# Mutations at the interface between a minibinder and MsrB

The target was the bacterial peptide methionine sulfoxide reductase MsrB, an enzyme that repairs oxidized methionine. Its binding site consisted mostly of loops, spanning Thr32 to Phe36, Tyr42, Phe65 to Trp71 and Asp113 to Pro115, together with Phe111 on a strand. An 82-residue minibinder faced this surface with its second and third helices.

Target sequence: MRDTDEKVVKSDAEWRKELTPEQYAVTRKAATERPFTGEYLYNKEKGVYACVACGLPLFSSDTKFDSGSGWPSFWDVIETGNVELRQDNSHGMRRTEAVCARCGSHLGHLFNDGPREKTGQRYCINSASLKFHEGMDI

Starting binder sequence: MSDEERLIELIEEYMNNDNLTKEEARELLKEIFEIYNKLFPKDFDEGVEFVMEVSHYQYIGDRKKLKKVLKKFKKKVEKKIQ

Folding the sequences together gives this model.
């Protein structure tokens, strides 16, 4: 896996210029977007969800499903190694944080309650961390 | 009806109605969060955790744990209203 060998490192000031306030808060400060409001929550188009900050492909529409959670949900990543997993003990809960492996942007969290006929995983991802590219092949 | 009263009524509807469709349950959860966040904006993270927990048990079909989470949340809301 070589996609993350070329990390994207920018100053905080550079990120603030390139990202909207909401994108910045989510990706750089790990804020959670308000449930049920995200741009891609109900998106059913075919394509690829890339990191909004650096453009790394993260999820395919083929793995997107309706979890009822108020945020986009995926049962798998598009490419192993493009999403890094970290332990998150914030708010008195153990959660697995998902971050972009190339630029370190916070994406959301991984849960083990996803579709059992698939991976059993649920990546619960903020729309504000993603940019959707309609019609791209996985 | 006040936002506080409406919030409690919606939580009770979700908790006590065994015949909610998937879509009805989603709409209840959305409305509960919207009112909760309006009333208690400083407790946004608690509301997010509530949404995550309820949607988990709703998705896997664990009705017993779903009711337990809703009951606990209702008591927290009642305390904040007082």
């Amino acid at each position: 896996m070589r996609d993350t060998d070329e990390k994207v490192v920018k100053s905080d000031a550079e990120w603030r210029k390139e990202l909207t306030p909401e994108q910045y808060a989510v990706t750089r400060k790990a804020a959670t977007e308000r449930p049920f409001t995200g741009e891609y929550l109900y998106n059913k188009e075919k394509g690829v969800y890339a990191c909004v900050a650096c453009g790394l492909p993260l999820f395919s529409s083929d793995t997107k499903f309706d979890s009822g959670s108020g945020w986009p949900s995926f049962w798998d990543v598009i490419e192993t190694g493009n999403v890094e997993l970290r332990q998150d003990n914030s708010h008195g809960m153990r959660r697995t944080e998902a971050v972009c492996a190339r630029c370190g942007s916070h994406l959301g969290h991984l849960f083990n309650d996803g579709p059992r006929e698939k991976t059993g995983q649920r990546y619960c991802i903020n729309s504000a961390s993603l940019k959707f590219h309609e019609g791209m092949d996985i | 009806m006040s936002d506080e009263e409406r919030l409690i009524e919606l939580i009770e509807e979700y908790m006590n109605n065994d015949n909610l469709t998937k879509e009805e349950a989603r709409e209840l959860l959305k409305e509960i969060f919207e009112i909760y966040n309006k009333l208690f904006p400083k407790d946004f993270d608690e509301g997010v955790e509530f949404v995550m927990e309820v949607s988990h048990y709703q998705y896997i079909g664990d009705r017993k744990k779903l009711k337990k989470v809703l009951k606990k949340f209702k008591k927290k809301v009642e305390k904040k209203i007082q």

All structures and binding outcomes described here were computational predictions, with no experimental measurement. Each variant was made from, and compared with, the best design up to that point, called the incumbent. All mutations were in the binder.

## Contacts along helices 2 and 3

The first variant was Asn37Pro/Tyr59Asn. Asn37, in helix 2, had only grazed target Arg34, while Tyr59, in helix 3, lay against target Phe65 and Ser67. Predicted binding was reduced. Pro37 remained marginal, Asn59 moved to target Asp113, and binder Phe33 gained a backbone hydrogen bond to Arg34. Either the lost aromatic packing or a helix-disrupting proline could have been responsible.

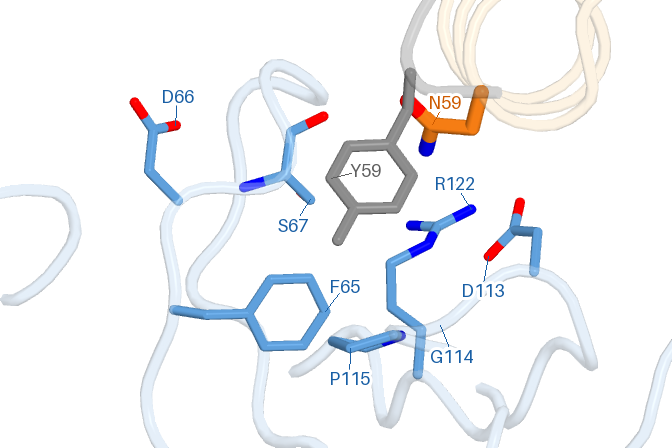
Tyr59Asn near target Phe65, Ser67 and Asp113, with the old side chain in gray, the new one in orange and target residues in blue. Only one of the repeated predictions is pictured each time, with dashes for its possible hydrogen bonds; the text goes by what most predictions agree on, which may be fewer bonds.

Asp45Gly/Val48Gln altered two helix 3 positions. Asp45 had no persistent target contact, whereas Val48 rested on target Thr32 and Trp71. The variant came out far behind in the prediction, and the binder could not be placed reliably. A polar amide may have suited the tryptophan surface poorly, and glycine may have loosened the helix.

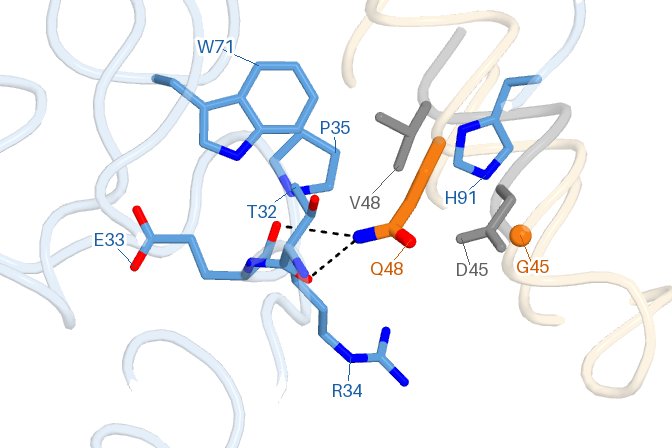
Val48Gln and Asp45Gly near target Thr32, Trp71 and His91.

In Lys30Trp/Met52Asp, the replaced residues had touched target Phe36 from helix 2 and target Trp71 from helix 3, respectively. The pair lowered predicted binding. Trp30 kept the Phe36 contact, but Asp52 left Trp71 for target Phe111 and a salt bridge with target Arg122. Although binder Glu34 also gained a salt bridge, to target Arg34, the new charge pairs may not have compensated for uncovering Trp71.

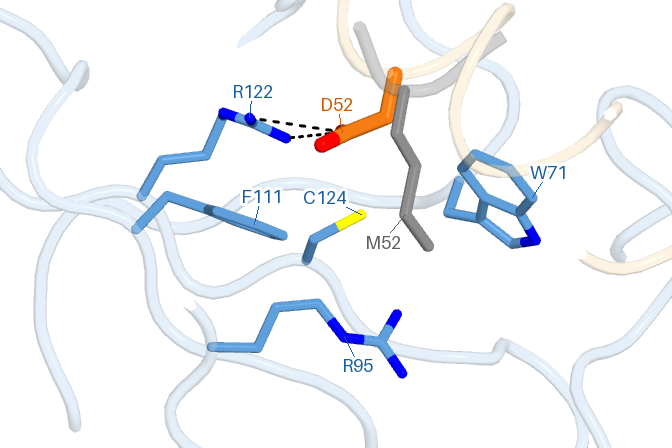
Met52Asp among target Trp71, Phe111 and Arg122.

Arg26Asp/Phe33Arg changed the charges on helix 2. Arg26 had contacted target Phe36 and formed a salt bridge with target Asp66, and Phe33 had covered target Arg34 and Pro35. Predicted binding fell sharply, leaving no dependable model of the complex. Repulsion was a plausible cause, since each mutation put a like charge beside a former partner.

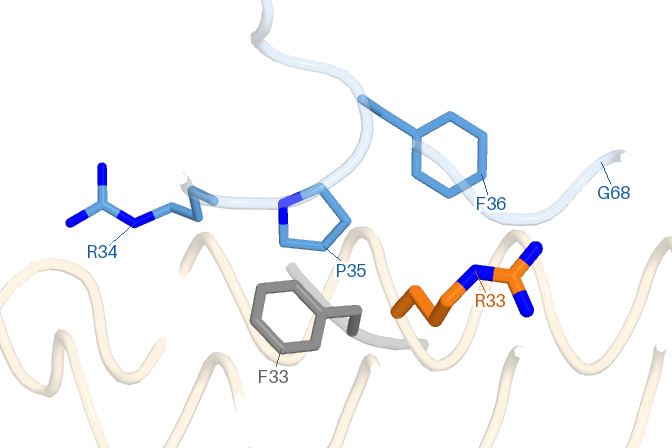
Phe33Arg beside target Arg34, Pro35 and Phe36.

Val48Ile/Glu49Leu enlarged the helix 3 valine on target Thr32 and Trp71 and replaced a neighboring glutamate that had no stable contact. Predicted binding was essentially unchanged. Ile48 kept both partners and added target Pro35, and Leu49 reached target His91 and Met93, while binder Phe33 lost its packing on Arg34. Position 48 appeared to tolerate another branched hydrophobic residue, but the added contacts brought no net gain.

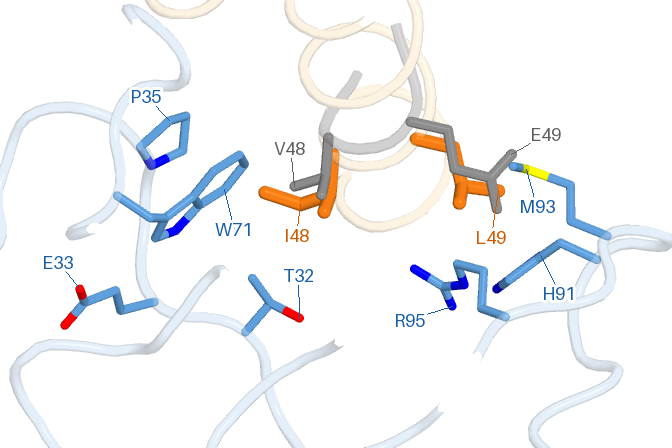
Val48Ile and Glu49Leu with target Thr32, Pro35, Trp71, His91 and Met93.

Val48Gln/His56Met changed the same valine along with His56, which sat further along helix 3 and both touched and hydrogen-bonded to target Asp113. This variant fell far behind in the prediction and yielded no trustworthy binding arrangement. Methionine could not supply the histidine's hydrogen bond. Both Gln48 variants had now lost a defined complex, suggesting a nonpolar preference at 48, although that mutation was never isolated.

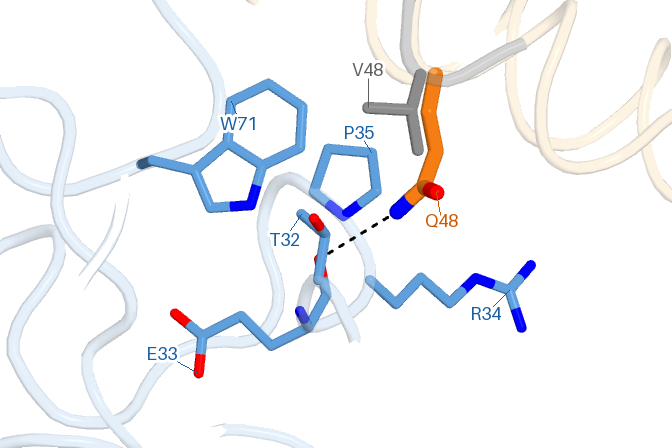
Val48Gln beside target Thr32, Pro35 and Trp71.

## The rim and the loops around target Asp66 and Asp113

Lys22Leu/Asn37Asp changed opposite ends of the binding face of helix 2. Lys22 had made no lasting contact, and Asn37 had only brushed target Arg34. Predicted binding improved, and the variant became the incumbent. Leu22 settled against target Asp66, Ser67 and Gly68, while Asp37 packed against Arg34 and formed a salt bridge with it. Added packing and a complementary charge were both plausible contributors, and their shares could not be separated.

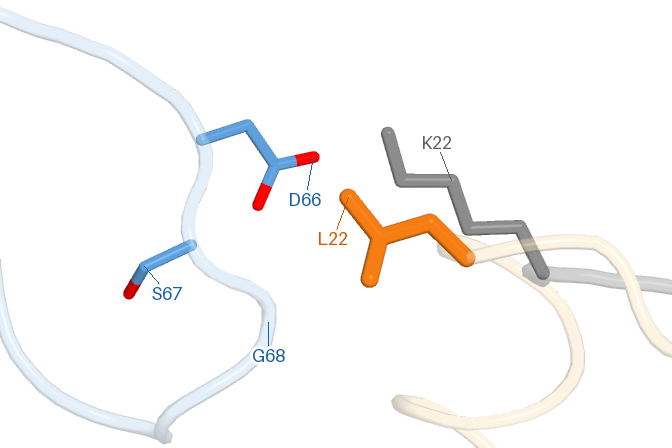
Lys22Leu beside target Asp66, Ser67 and Gly68.

His56Asn, a single mutation, replaced the helix 3 residue that hydrogen-bonded to target Asp113. It came out behind in the prediction. Asn56 instead touched target Phe111 and hydrogen-bonded to target Arg122, with small contact shifts elsewhere. Histidine's reach to Asp113 seemed more valuable than the bond made by the shorter amide.

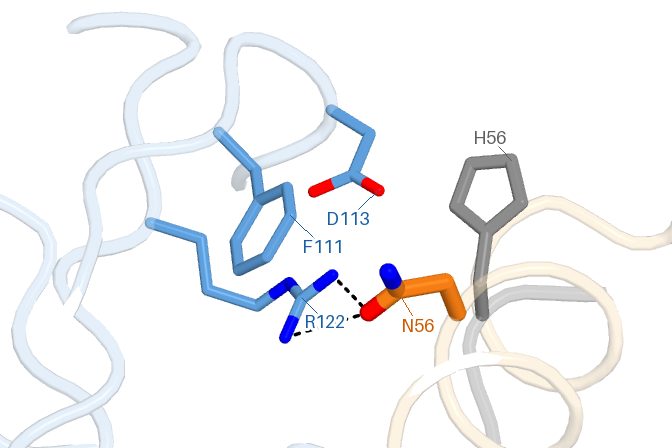
His56Asn among target Phe111, Asp113 and Arg122.

Arg26Leu removed a helix 2 side chain that, in the incumbent, lay on target Phe36, Tyr42 and Gly68 and paired with Asp66. The reduction in predicted binding was large. Leu26 retained only Gly68, and binder Leu22 lost its contacts with Asp66 and Gly68. Leucine probably offered too little in return, having neither the charge for the salt bridge nor the reach for the aromatic rings.

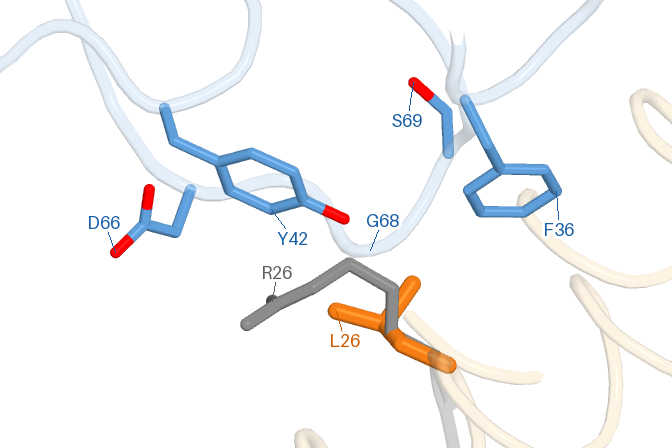
Arg26Leu with target Phe36, Tyr42, Asp66 and Gly68.

Ser55Thr added a methyl group to the helix 3 residue facing target Ser69. The prediction placed it about level with the incumbent, which was retained. Thr55 kept the same contact and gained none, so either small hydroxyl side chain appeared acceptable.

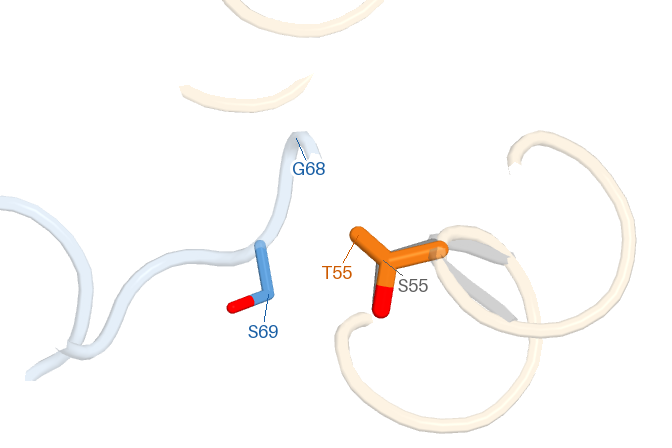
Ser55Thr opposite target Gly68 and Ser69.

Asp37Met/Tyr59Lys replaced the aspartate paired with target Arg34 and the tyrosine now resting on target Phe65, Ser67 and Gly114. Predicted binding was greatly reduced. Met37 scarcely reached Arg34, and Lys59 contacted target Asp66 and Ser67 without forming a salt bridge. Losing a charge pair and the packing on Phe65 together probably explained the decline.

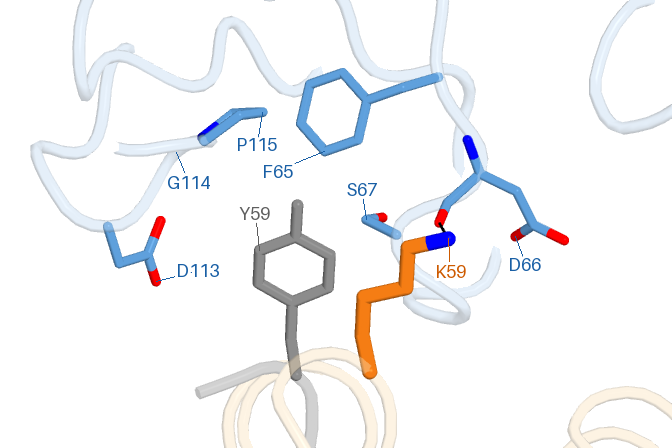
Tyr59Lys near target Phe65, Asp66, Ser67 and Gly114.

Leu22Ala/Ile60Arg shortened the leucine on target Asp66, Ser67 and Gly68 and replaced a helix 3 isoleucine that just skimmed target Asp113. The variant trailed the incumbent in the prediction. Ala22 made no consistent contact, and Arg60 touched Asp113 but also approached the like charge of target Arg116. Lost packing, repulsion or both could have accounted for this.

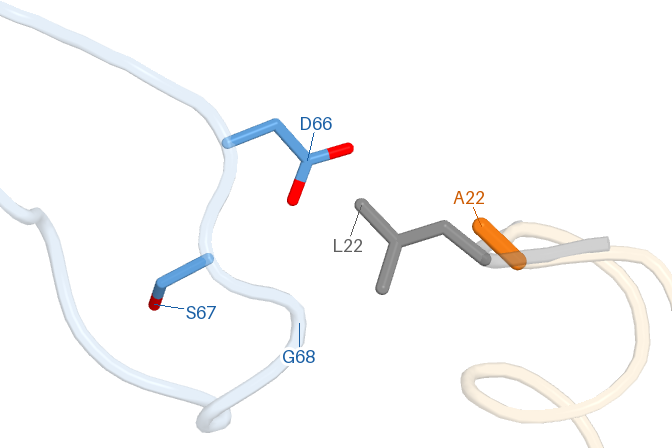
Leu22Ala beside target Asp66, Ser67 and Gly68.

## The surface around target Phe36 and Phe65

Leu29Thr/Tyr59Asp put polar residues in place of the helix 2 leucine on target Phe36 and the tyrosine on target Phe65, Ser67 and Gly114. Predicted binding dropped steeply. Thr29 still touched Phe36, but Asp59 exchanged its packing for a hydrogen bond to the backbone of target Gly68. Binder Ser55 also bonded to that backbone, while Leu22 and Arg26 lost some packing. The new hydrogen bonds were apparently a poor exchange for nonpolar surface.

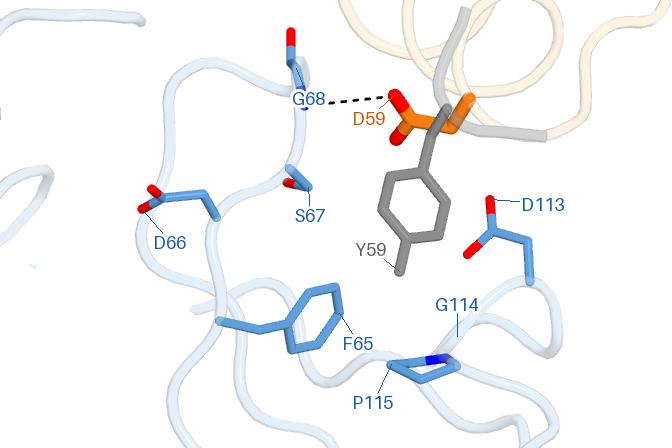
Tyr59Asp near target Phe65, Ser67, Gly68 and Gly114.

Arg26Leu/Asp45Gly again replaced the arginine spanning target Phe36, Tyr42, Gly68 and Asp66, this time with an aspartate at the fringe of target His91. It finished far behind in the prediction. Leu26 touched only Gly68, Gly45 had no regular partner, and binder Leu22 again lost two contacts. Because Arg26Leu alone had caused a large predicted loss, the result said little about glycine.

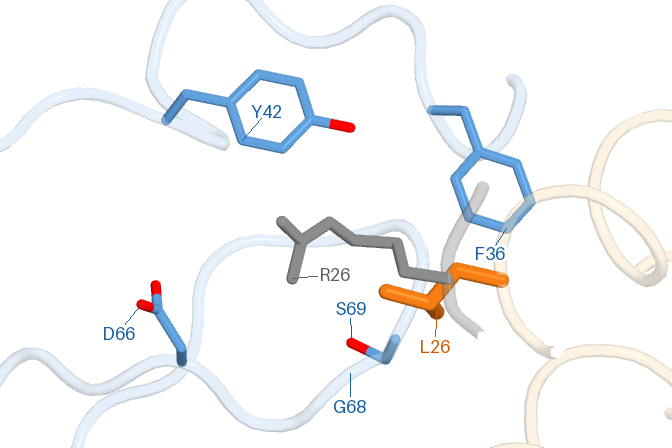
Arg26Leu near target Phe36, Tyr42, Asp66 and Gly68.

Leu29Val/Val51Leu shortened the helix 2 residue on target Phe36 and lengthened the helix 3 residue nestled against target Pro35, Phe36 and Trp71. A large decrease in predicted binding followed. Val29 nearly lost touch with Phe36, whereas Leu51 kept all three partners. The shorter reach at 29 may have mattered, and crowding at 51 was possible, although the contacts did not show it.

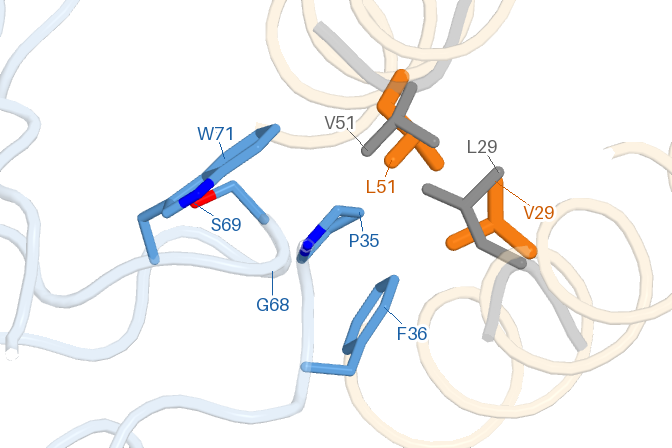
Val51Leu and Leu29Val around target Pro35, Phe36 and Trp71.

Phe33Tyr added a hydroxyl to the helix 2 ring covering target Arg34 and Pro35. This variant came out ahead in the prediction and became the incumbent, retaining Leu22 and Asp37. Tyr33 kept both partners and also reached target Phe36, while binder Arg26 lost contact with Phe36 and binder Phe44 with Pro35. No new hydrogen bond appeared, so the gain may have reflected fuller coverage of this loop by the longer side chain.

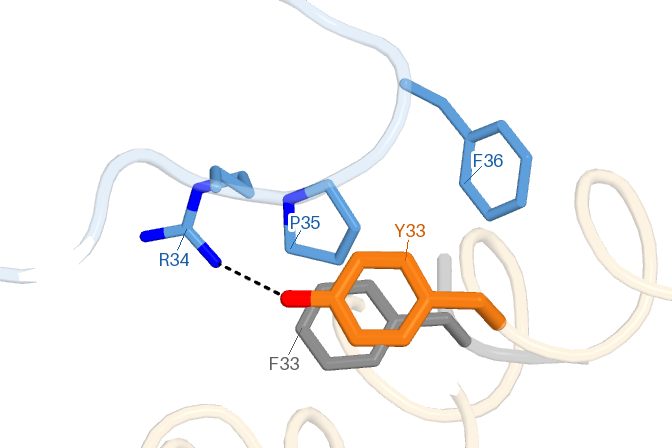
Phe33Tyr against target Arg34, Pro35 and Phe36.

Arg26Phe/Tyr59Ile replaced the arginine that touched target Tyr42 and Gly68 and paired with Asp66, along with the tyrosine on target Phe65 and Ser67. Predicted binding showed little change, and the incumbent stayed. Phe26 lacked the salt bridge but spread across target Phe36, Tyr42, Gly68 and Ser69. Ile59 left Phe65 and touched target Ser67, Asp113 and Arg122. Broad aromatic packing at 26 may have supplied what leucine could not, and nonpolar bulk may have sufficed at 59, although opposing effects could also have cancelled.

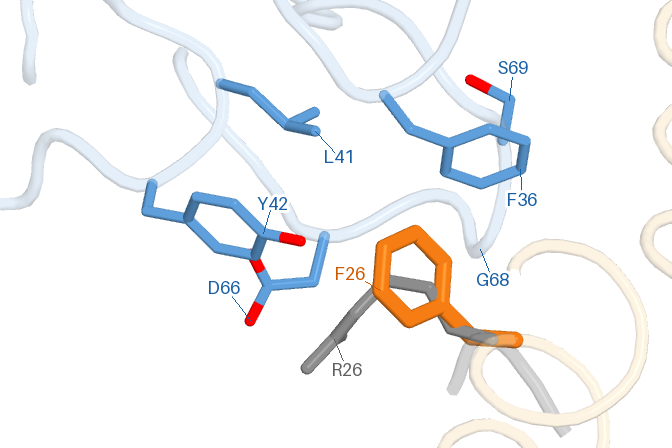
Arg26Phe among target Phe36, Tyr42, Asp66, Gly68 and Ser69.

## The interface as a whole

The best design carried Lys22Leu/Phe33Tyr/Asn37Asp. It came out far ahead of the starting binder in the prediction, with a confidently modelled interface.

Final binder sequence: MSDEERLIELIEEYMNNDNLTLEEARELLKEIYEIYDKLFPKDFDEGVEFVMEVSHYQYIGDRKKLKKVLKKFKKKVEKKIQ

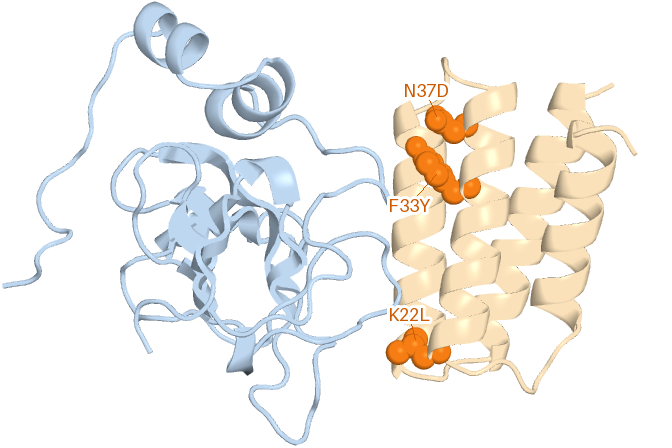
The final complex, with the target in pale blue, the binder in pale orange and the side chains that differ from the start as orange spheres.

The predictions favored a nonpolar center over target Pro35, Phe36 and Trp71, supplied by binder Leu29, Val48, Val51 and Met52, with Tyr33 covering the loop from Arg34 to Phe36. Isoleucine appeared acceptable at 48, and serine or threonine served at 55. At the edges, they favored leucine at 22 against the target's Asp66 loop, aspartate at 37 opposite target Arg34, and histidine at 56 bonded to target Asp113. Position 26 appeared to need a side chain that reached target Tyr42, either arginine with its salt bridge or possibly phenylalanine. Position 59 suited tyrosine or perhaps isoleucine.

The clearest mutations to avoid, each predicted to reduce binding on its own, were Arg26Leu and His56Asn. Paired mutations also argued, less directly, against polar residues at 48 and 52, shorter residues at 22 and 29, asparagine or a charge at 59, and like charges facing target Arg34, Asp66 or Arg116. Variants that gained hydrogen bonds or salt bridges while giving up established packing generally came out behind in the prediction.